# Side-chain swaps in an antibody Fv against ferredoxin

The target was a ferredoxin from Bacteroidota: MINITIIDQDNNEHKIELDENCGLNLMEVCKTNDIDVEGVCGGMALCATCHCLVESNHKLEKKQDAEIAMLNQCFNLEKNSRLSCQIQVSKEIDGLNIRLIGDY

The starting Fv, numbered sequentially along each chain, was: VH: EVKLEESGGGLVQPGGSMKLSCAASGFDFEVYPMDWVRQSPEKGLEWVAEINTEEAGNAIHYAESVKGRFTVSRDDSKSSVYLQMNSLRAEDTGIYYCSGIAGKYWGQGTLVTVSA VL: QVVLTQSPGIMSASPGEKVTITCSASSSIIFFYWFQQKPGTSPKLWIYSASKLASGVPARFRGSGSGTSYSLTISRMEAEDAATYYCQQNSYFPRTFGGGTKLEIK

Predicted starting complex, target first:
Amino acid sequence: MINITIIDQDNNEHKIELDENCGLNLMEVCKTNDIDVEGVCGGMALCATCHCLVESNHKLEKKQDAEIAMLNQCFNLEKNSRLSCQIQVSKEIDGLNIRLIGDY
Amino acid sequence: EVKLEESGGGLVQPGGSMKLSCAASGFDFEVYPMDWVRQSPEKGLEWVAEINTEEAGNAIHYAESVKGRFTVSRDDSKSSVYLQMNSLRAEDTGIYYCSGIAGKYWGQGTLVTVSA
Amino acid sequence: QVVLTQSPGIMSASPGEKVTITCSASSSIIFFYWFQQKPGTSPKLWIYSASKLASGVPARFRGSGSGTSYSLTISRMEAEDAATYYCQQNSYFPRTFGGGTKLEIK
Repeated sequence: MINITIIDQDNNEHKIELDENCGLNLMEVCKTNDIDVEGVCGGMALCATCHCLVESNHKLEKKQDAEIAMLNQCFNLEKNSRLSCQIQVSKEIDGLNIRLIGDY
Repeated sequence: EVKLEESGGGLVQPGGSMKLSCAASGFDFEVYPMDWVRQSPEKGLEWVAEINTEEAGNAIHYAESVKGRFTVSRDDSKSSVYLQMNSLRAEDTGIYYCSGIAGKYWGQGTLVTVSA
Repeated sequence: QVVLTQSPGIMSASPGEKVTITCSASSSIIFFYWFQQKPGTSPKLWIYSASKLASGVPARFRGSGSGTSYSLTISRMEAEDAATYYCQQNSYFPRTFGGGTKLEIK
């Protein structure tokens, strides 16, 4: 079991306990926990609606070309920007803090 | 307030060289790719070059019409992007813009005239 | 490279008329934009992500389309809408613009 924190677009904090082998990405975690996120692309990095900021110190997997291309279209890009659909639940993300930003 | 300001344009003979600069302010310059776009009455808007961020491996792309003659570069410490133009041709004449944040912001443009 | 073909090249519309400008792509694209430009000024981002209005754009404008076929619609032409409109794709290198549509007021 791992624990993560998600701050939604209304600035509400959600502390979530997960099975590290659940096979979900963080966009899917939000949806299954009724956290409002617009992941219309199904986790394929085809839209910026799952834009989030990683606010903790984790060594995440390197961004793929599709994620970089999508993030480059965002008006609110920051150094710690990721797409939540590109962050897989794993043992390596225990203690992760993210803030949902969405599409601007 | 986001601001992009191009400079360095002017009159130059065919075969000559010129360097354009674009100074940026009001946003986190180092996290965005930067583009050069030019405009002429004959061709309208024409994308010229893009330089990406250090995080994206400093990837550079050119339009085929300028490849081998133009070099784009950036200096994040000065929030500036540059376009070195060599072997200039009459068809390179136009207004040169820098553009950032997915085309949300454009500078005022700097005129480059290549004429004998 | 992806060729964007705008139609028409030039058109006129009377105040209150509905205006439709089209842009077709030679292959399927994802990142699609419209820019408005008036003489003596820089292009302005008008519509992004095919259908989202940029800040300050009047609600009478609408963008639609996906894949290879895109359009910009003005529900009721106003004199201030007279301008040149460019489409752009940002999905592939080289980035490409359409040839422009000059919209004039009658």

No experiments stand behind these structures or binding outcomes; all were computed.

## Candidate 1

Heavy-chain V31I, E55D and I101V came with light-chain F93H. In the heavy chain, V31 had rested against target L77 and K79, E55 had formed a salt bridge with target K63, and I101 had touched target F75. Light-chain F93 had no lasting contact.

The verdict was a predicted gain, and this candidate became the template, the design on which further swaps were built. Heavy-chain I31 additionally reached target E78, D55 and V101 kept their partners, and light-chain H93 remained uninvolved. Isoleucine's extra carbon may have helped, but no swap was tested alone here.

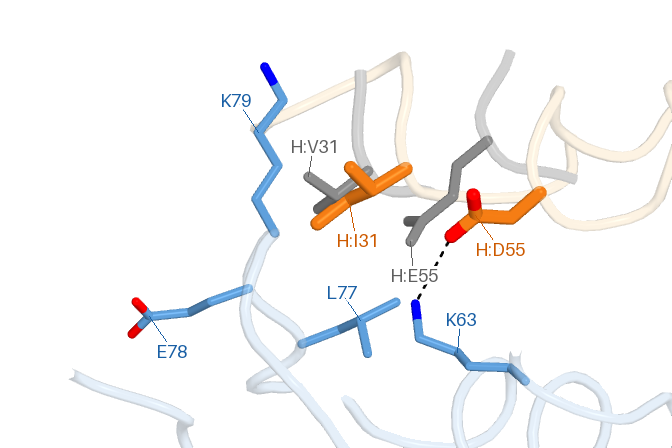
Heavy-chain V31I and E55D beside target K63, L77, E78 and K79, with old side chains gray, new ones orange and target residues blue. The close-ups each come from a single predicted structure, whose polar contacts are dashed; a bond that most other predictions lack is treated as absent in the text.

## Candidate 2

Light-chain Y48F removed the hydroxyl from a framework tyrosine lying against target F75 and Y104.

With Y48F, predicted affinity stayed about where it was, and the template was kept. Phenylalanine met both target rings, suggesting that the hydroxyl added little.

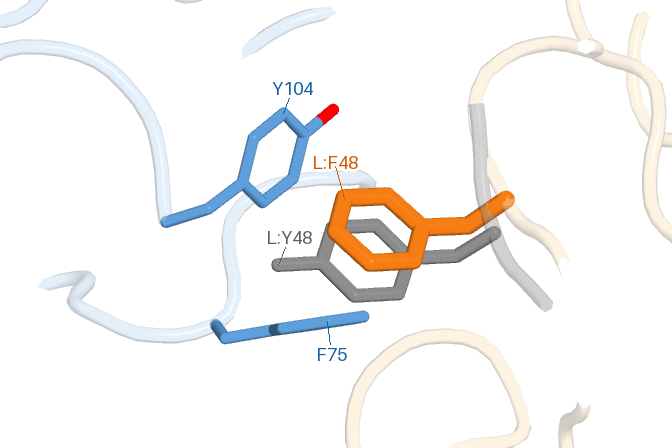
Light-chain Y48F beside target F75 and Y104.

## Candidate 3

Heavy-chain D55S put a small, neutral residue in place of the CDR-H2 aspartate paired with target K63.

Modelling of D55S indicated severely impaired binding, so the template stood. The complex had no reliable arrangement from which to read contacts. Serine cannot form a salt bridge, and losing the negative charge opposite the lysine was the likely cause.

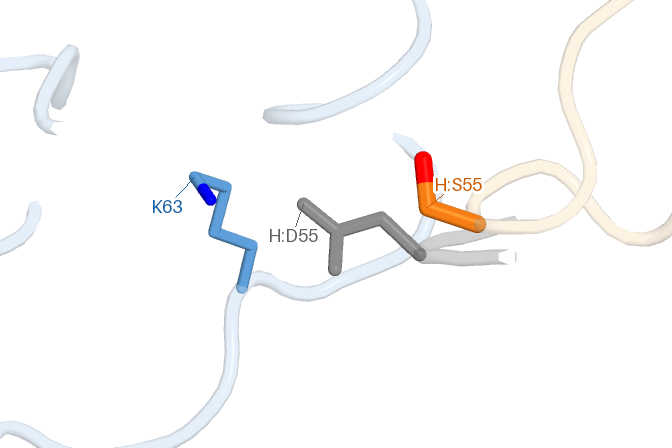
Heavy-chain D55S beside target K63.

## Candidate 4

Heavy-chain G57E added an acidic side chain to CDR-H2, where glycine had made no consistent contact.

In the prediction, G57E rendered the binder stickier toward the target, and it joined the template. The glutamate formed a salt bridge with target K62. The loop now offered two carboxylates to the target's adjacent K62 and K63, a charge match that probably explained the gain.

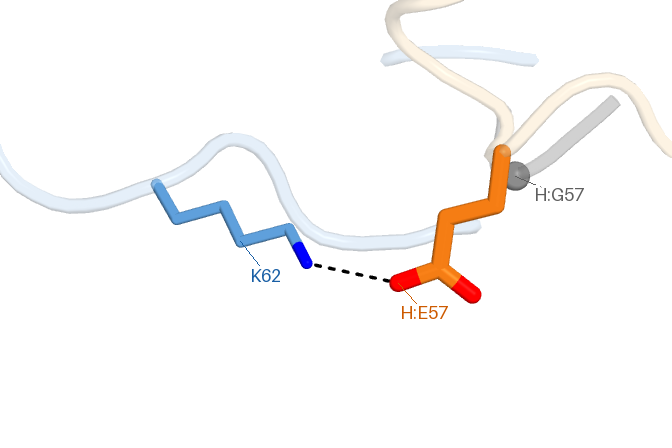
Heavy-chain G57E beside target K62.

## Candidate 5

Light-chain I30W and F31L altered CDR-L1. I30 had grazed target L46, while F31 had covered target A69, M70 and Q73.

This variant showed reduced predicted binding and was set aside. Light-chain W30 settled against target L46, but L31 lost target A69 while keeping M70 and Q73. Poorer coverage of the target helix may have outweighed the new contact, although the bulky tryptophan could have carried its own cost.

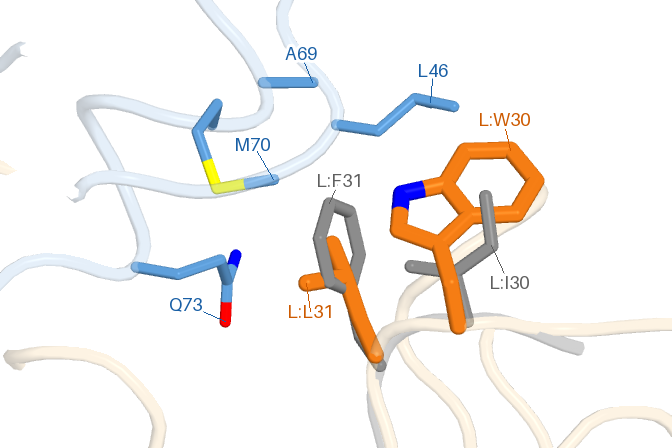
Light-chain I30W and F31L beside target L46, A69, M70 and Q73.

## Candidate 6

Heavy-chain Y32W accompanied light-chain I30T, F31L and N90E. The tyrosine had hydrogen-bonded to the backbone of target C74, F75 and L77 and leaned on L77. In the light chain, I30 had brushed target L46, F31 had covered target A69, M70 and Q73, and N90 had hydrogen-bonded to that glutamine.

Computed binding strength was far lower than for the template, which was retained. The binder could not be placed with confidence. Tryptophan lacks tyrosine's hydroxyl and may have disrupted the backbone bonds, but any of the four swaps could have contributed.

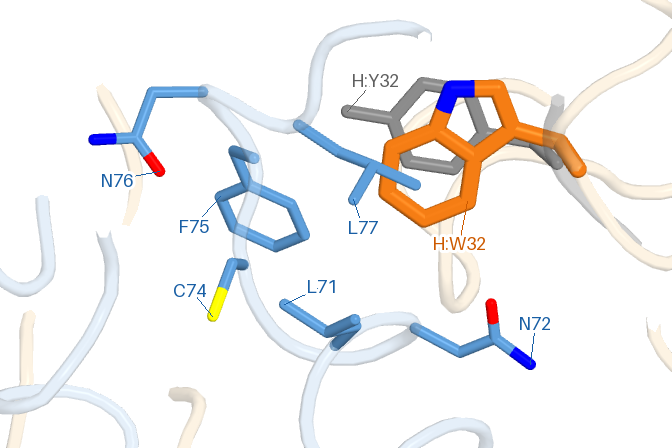
Heavy-chain Y32W beside target residues L71 through L77.

## Candidate 7

Heavy-chain D28P was paired with light-chain A54M. The CDR-H1 aspartate had only skimmed target K79, and the CDR-L2 alanine had no stable partner.

The verdict was a predicted gain, and both swaps entered the template. Heavy-chain P28 lightly touched target L77, while light-chain M54 reached target F75. Methionine may have buried that ring more fully, and proline may have stiffened its loop; their contributions could not be separated.

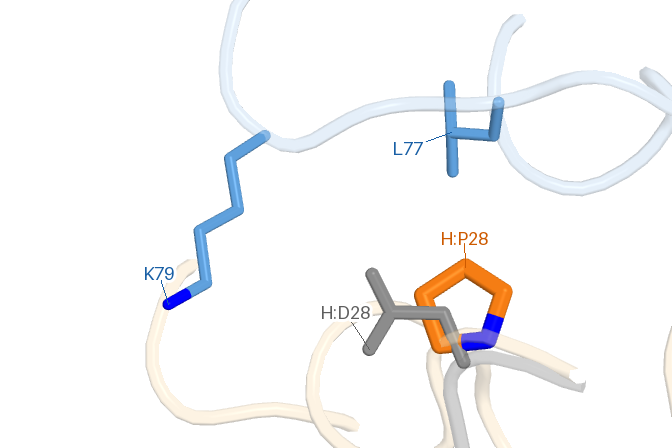
Heavy-chain D28P beside target L77 and K79.

## Candidate 8

Heavy-chain I31V restored the starting residue where isoleucine had lain against target L77, E78 and K79.

With I31V, modelled affinity stayed roughly level, and the template kept isoleucine. Valine reached the same three residues, so either branched side chain seemed adequate. This cast doubt on the extra carbon as the source of the first candidate's gain.

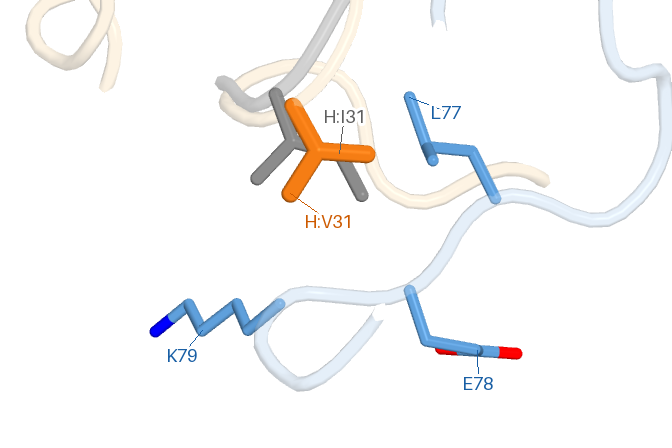
Heavy-chain I31V beside target L77, E78 and K79.

## Candidate 9

Heavy-chain Y32V shortened the CDR-H1 residue that had rested on target L77 and bonded to the backbone of target C74, F75 and L77.

The model reported impaired binding for Y32V, and the template was unchanged. Valine held no lasting contact with the target. It presumably lacked both the reach and the polar group needed to engage that loop.

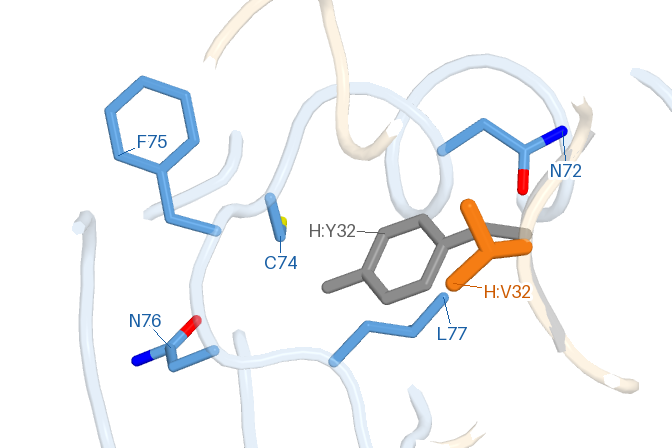
Heavy-chain Y32V beside target N72 and C74 through L77.

## Candidate 10

Heavy-chain Y32N, D55E and A102P came with light-chain F31I. Heavy-chain Y32 had held the backbone of target C74, F75 and L77, D55 had paired with target K63, and A102 had touched target Q73. Light-chain F31 had covered target A69, M70 and Q73.

Together, the swaps rendered the binder far less sticky in the prediction, and none was kept. The bound arrangement was too uncertain to interpret. Losing the tyrosine was a plausible cause, given candidate 9. D55E was less suspect, since glutamate had made that salt bridge in the starting design.

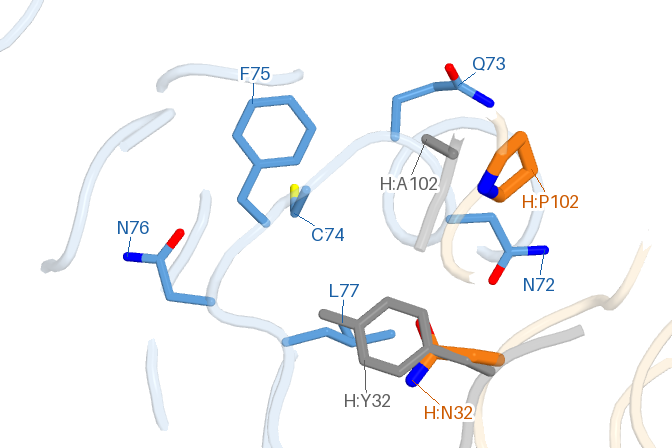
Heavy-chain Y32N and A102P beside target residues N72 through L77.

## Candidate 11

Heavy-chain E57K reversed the charge paired with target K62, and light-chain F31V shrank the residue spanning target A69, M70 and Q73.

This variant showed greatly reduced binding in the model, leaving the template in place. The new lysine found no steady partner and the valine retained only target Q73, although heavy-chain A102 picked up target F75. The broken salt bridge, possible repulsion between lysines and thinner hydrophobic contact could all have mattered.

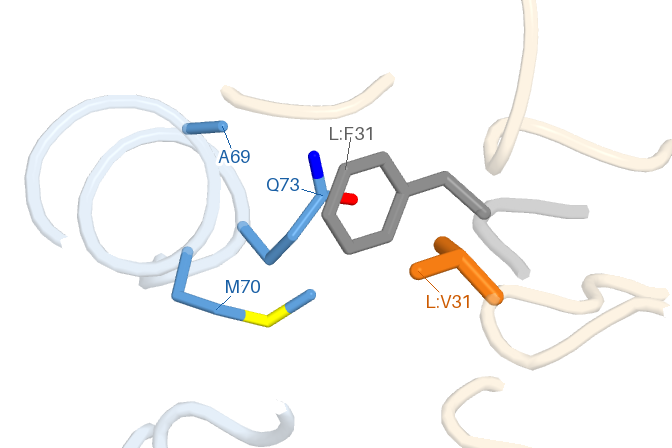
Light-chain F31V beside target A69, M70 and Q73.

## Candidate 12

Heavy-chain I31V and K104Q were combined with light-chain F31Y and M54A. The isoleucine had touched target L77, E78 and K79, and the phenylalanine target A69, M70 and Q73. The lysine and methionine had both flanked target F75.

Predicted binding strength fell far below that of the template, which was kept. Light-chain A54 lost target F75, and heavy-chain V31 lost target E78. Heavy-chain Q104 and light-chain Y31 kept their partners, while heavy-chain A102 gained target F75. These modest shifts did not fully explain so large a drop; the removed charge or added hydroxyl may also have hurt.

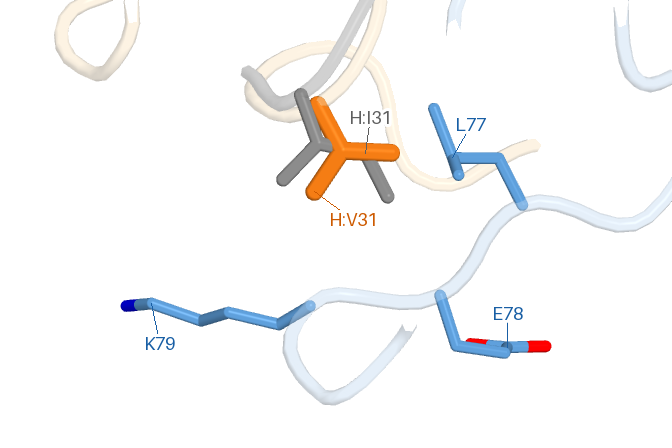
Heavy-chain I31V beside target L77, E78 and K79.

## Candidate 13

Light-chain Y48T replaced the framework ring next to target F75 and Y104 with a small, branched side chain.

The predicted verdict was neutral, and the template retained tyrosine. Threonine still touched both residues, and light-chain K52 gained contact with target Y104. An aromatic ring therefore seemed dispensable here.

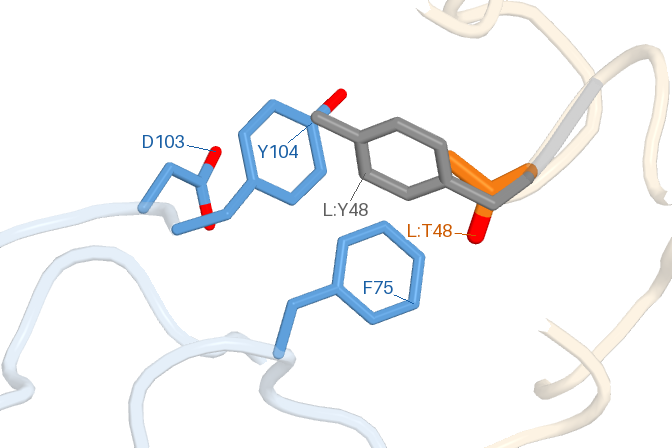
Light-chain Y48T beside target F75, D103 and Y104.

## Candidate 14

Light-chain Y33P in CDR-L1 and N90Q in CDR-L3 changed two residues that had each hydrogen-bonded to target Q73.

With this pair, predicted affinity rose, and both swaps passed into the template. Proline made no lasting contact, while light-chain Q90 maintained the bond to target Q73. The contacts alone did not explain the gain. The longer amide may have bonded with better geometry, or proline may have favorably reshaped its surroundings.

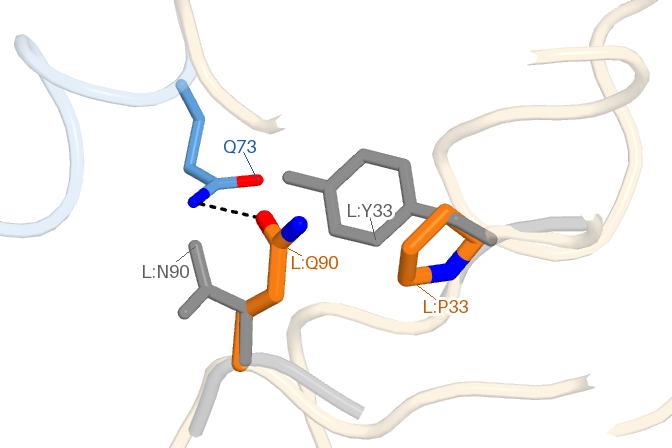
Light-chain Y33P and N90Q beside target Q73.

## Candidate 15

Heavy-chain P28V, I31F and D55R came with light-chain Y48F. In the heavy chain, P28 had grazed target L77, I31 had touched target L77, E78 and K79, and D55 had paired with target K63. Light-chain Y48 had rested on target F75.

Modelling indicated strongly impaired binding, and the template stood. Heavy-chain R55 hydrogen-bonded to target N72 in place of the salt bridge, V28 had no steady contact, and F31 kept all three partners. Light-chain F48 touched target F75 and Y104. Charge reversal was the leading suspect, in line with D55S, though it was not isolated.

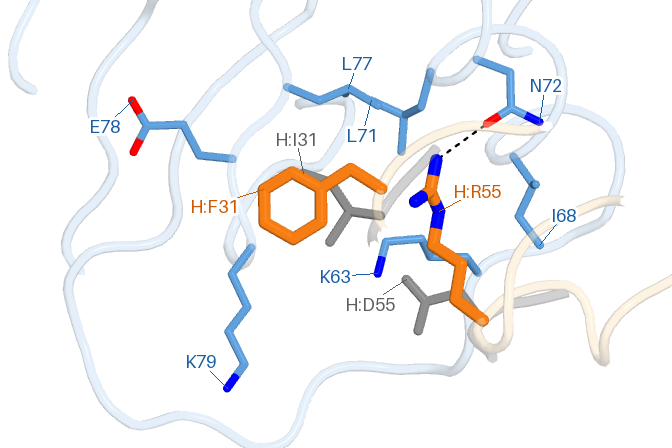
Heavy-chain I31F and D55R beside target residues including K63, N72, L77, E78 and K79.

## Candidate 16

Heavy-chain V101N and K104P changed two CDR-H3 residues that had pressed against target F75.

The pair rendered the modelled binder much less sticky and was not carried forward. Proline still touched target F75, but asparagine instead bonded to the backbone of target C74, and heavy-chain Y32 lost its own bond there. The new hydrogen bond thus seemed to displace an existing one while sacrificing hydrophobic contact. Proline may also have strained the loop.

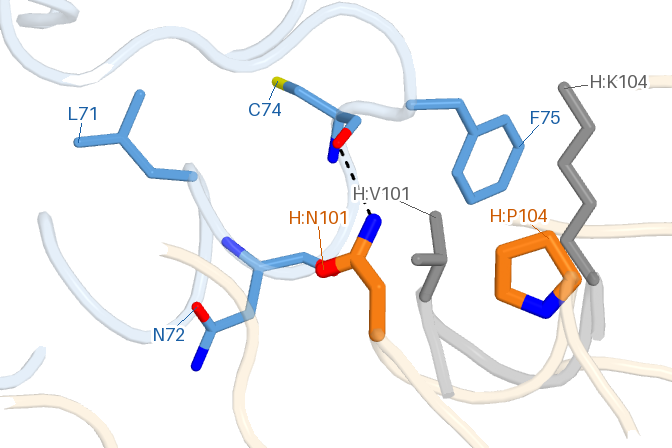
Heavy-chain V101N and K104P beside target L71, N72, C74 and F75.

## The final design and what the target wanted

Candidate 14 was the best overall, with far stronger predicted binding than the start. It carried heavy-chain D28P, V31I, E55D, G57E and I101V, and light-chain Y33P, A54M, N90Q and F93H.

Its sequence was: VH: EVKLEESGGGLVQPGGSMKLSCAASGFPFEIYPMDWVRQSPEKGLEWVAEINTEDAENAIHYAESVKGRFTVSRDDSKSSVYLQMNSLRAEDTGIYYCSGVAGKYWGQGTLVTVSA VL: QVVLTQSPGIMSASPGEKVTITCSASSSIIFFPWFQQKPGTSPKLWIYSASKLMSGVPARFRGSGSGTSYSLTISRMEAEDAATYYCQQQSYHPRTFGGGTKLEIK

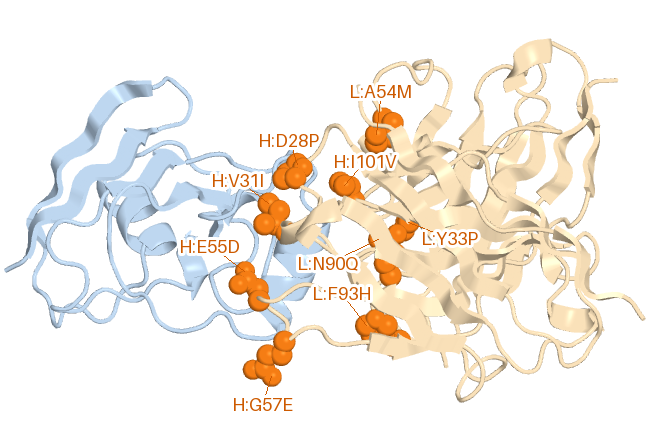
The final complex, with the target pale blue, the binder pale orange and side chains differing from the start as orange spheres.

The predictions favored acidic side chains at heavy-chain 55 and 57, facing target K63 and K62, and tyrosine at heavy-chain 32, bonding to the backbone of target C74, F75 and L77. Single swaps supported each of these choices.

Less directly, they favored surrounding target F75 with nonpolar surface, supplied by heavy-chain V101, the long side chain of heavy-chain K104, and light-chain L45, Y48 and M54. Along the target helix, they favored light-chain F31 over A69, M70 and Q73, with a neutral amide at light-chain 90 bonding to target Q73. Every candidate that replaced light-chain F31 fared worse, though always alongside other swaps.

Heavy-chain 31 tolerated valine or isoleucine, and light-chain 48 tolerated tyrosine, phenylalanine or threonine. The predictions argued against removing or reversing the CDR-H2 negative charges, replacing heavy-chain Y32 and, more tentatively, giving up the hydrophobic contacts that heavy-chain V101 and light-chain M54 made with target F75.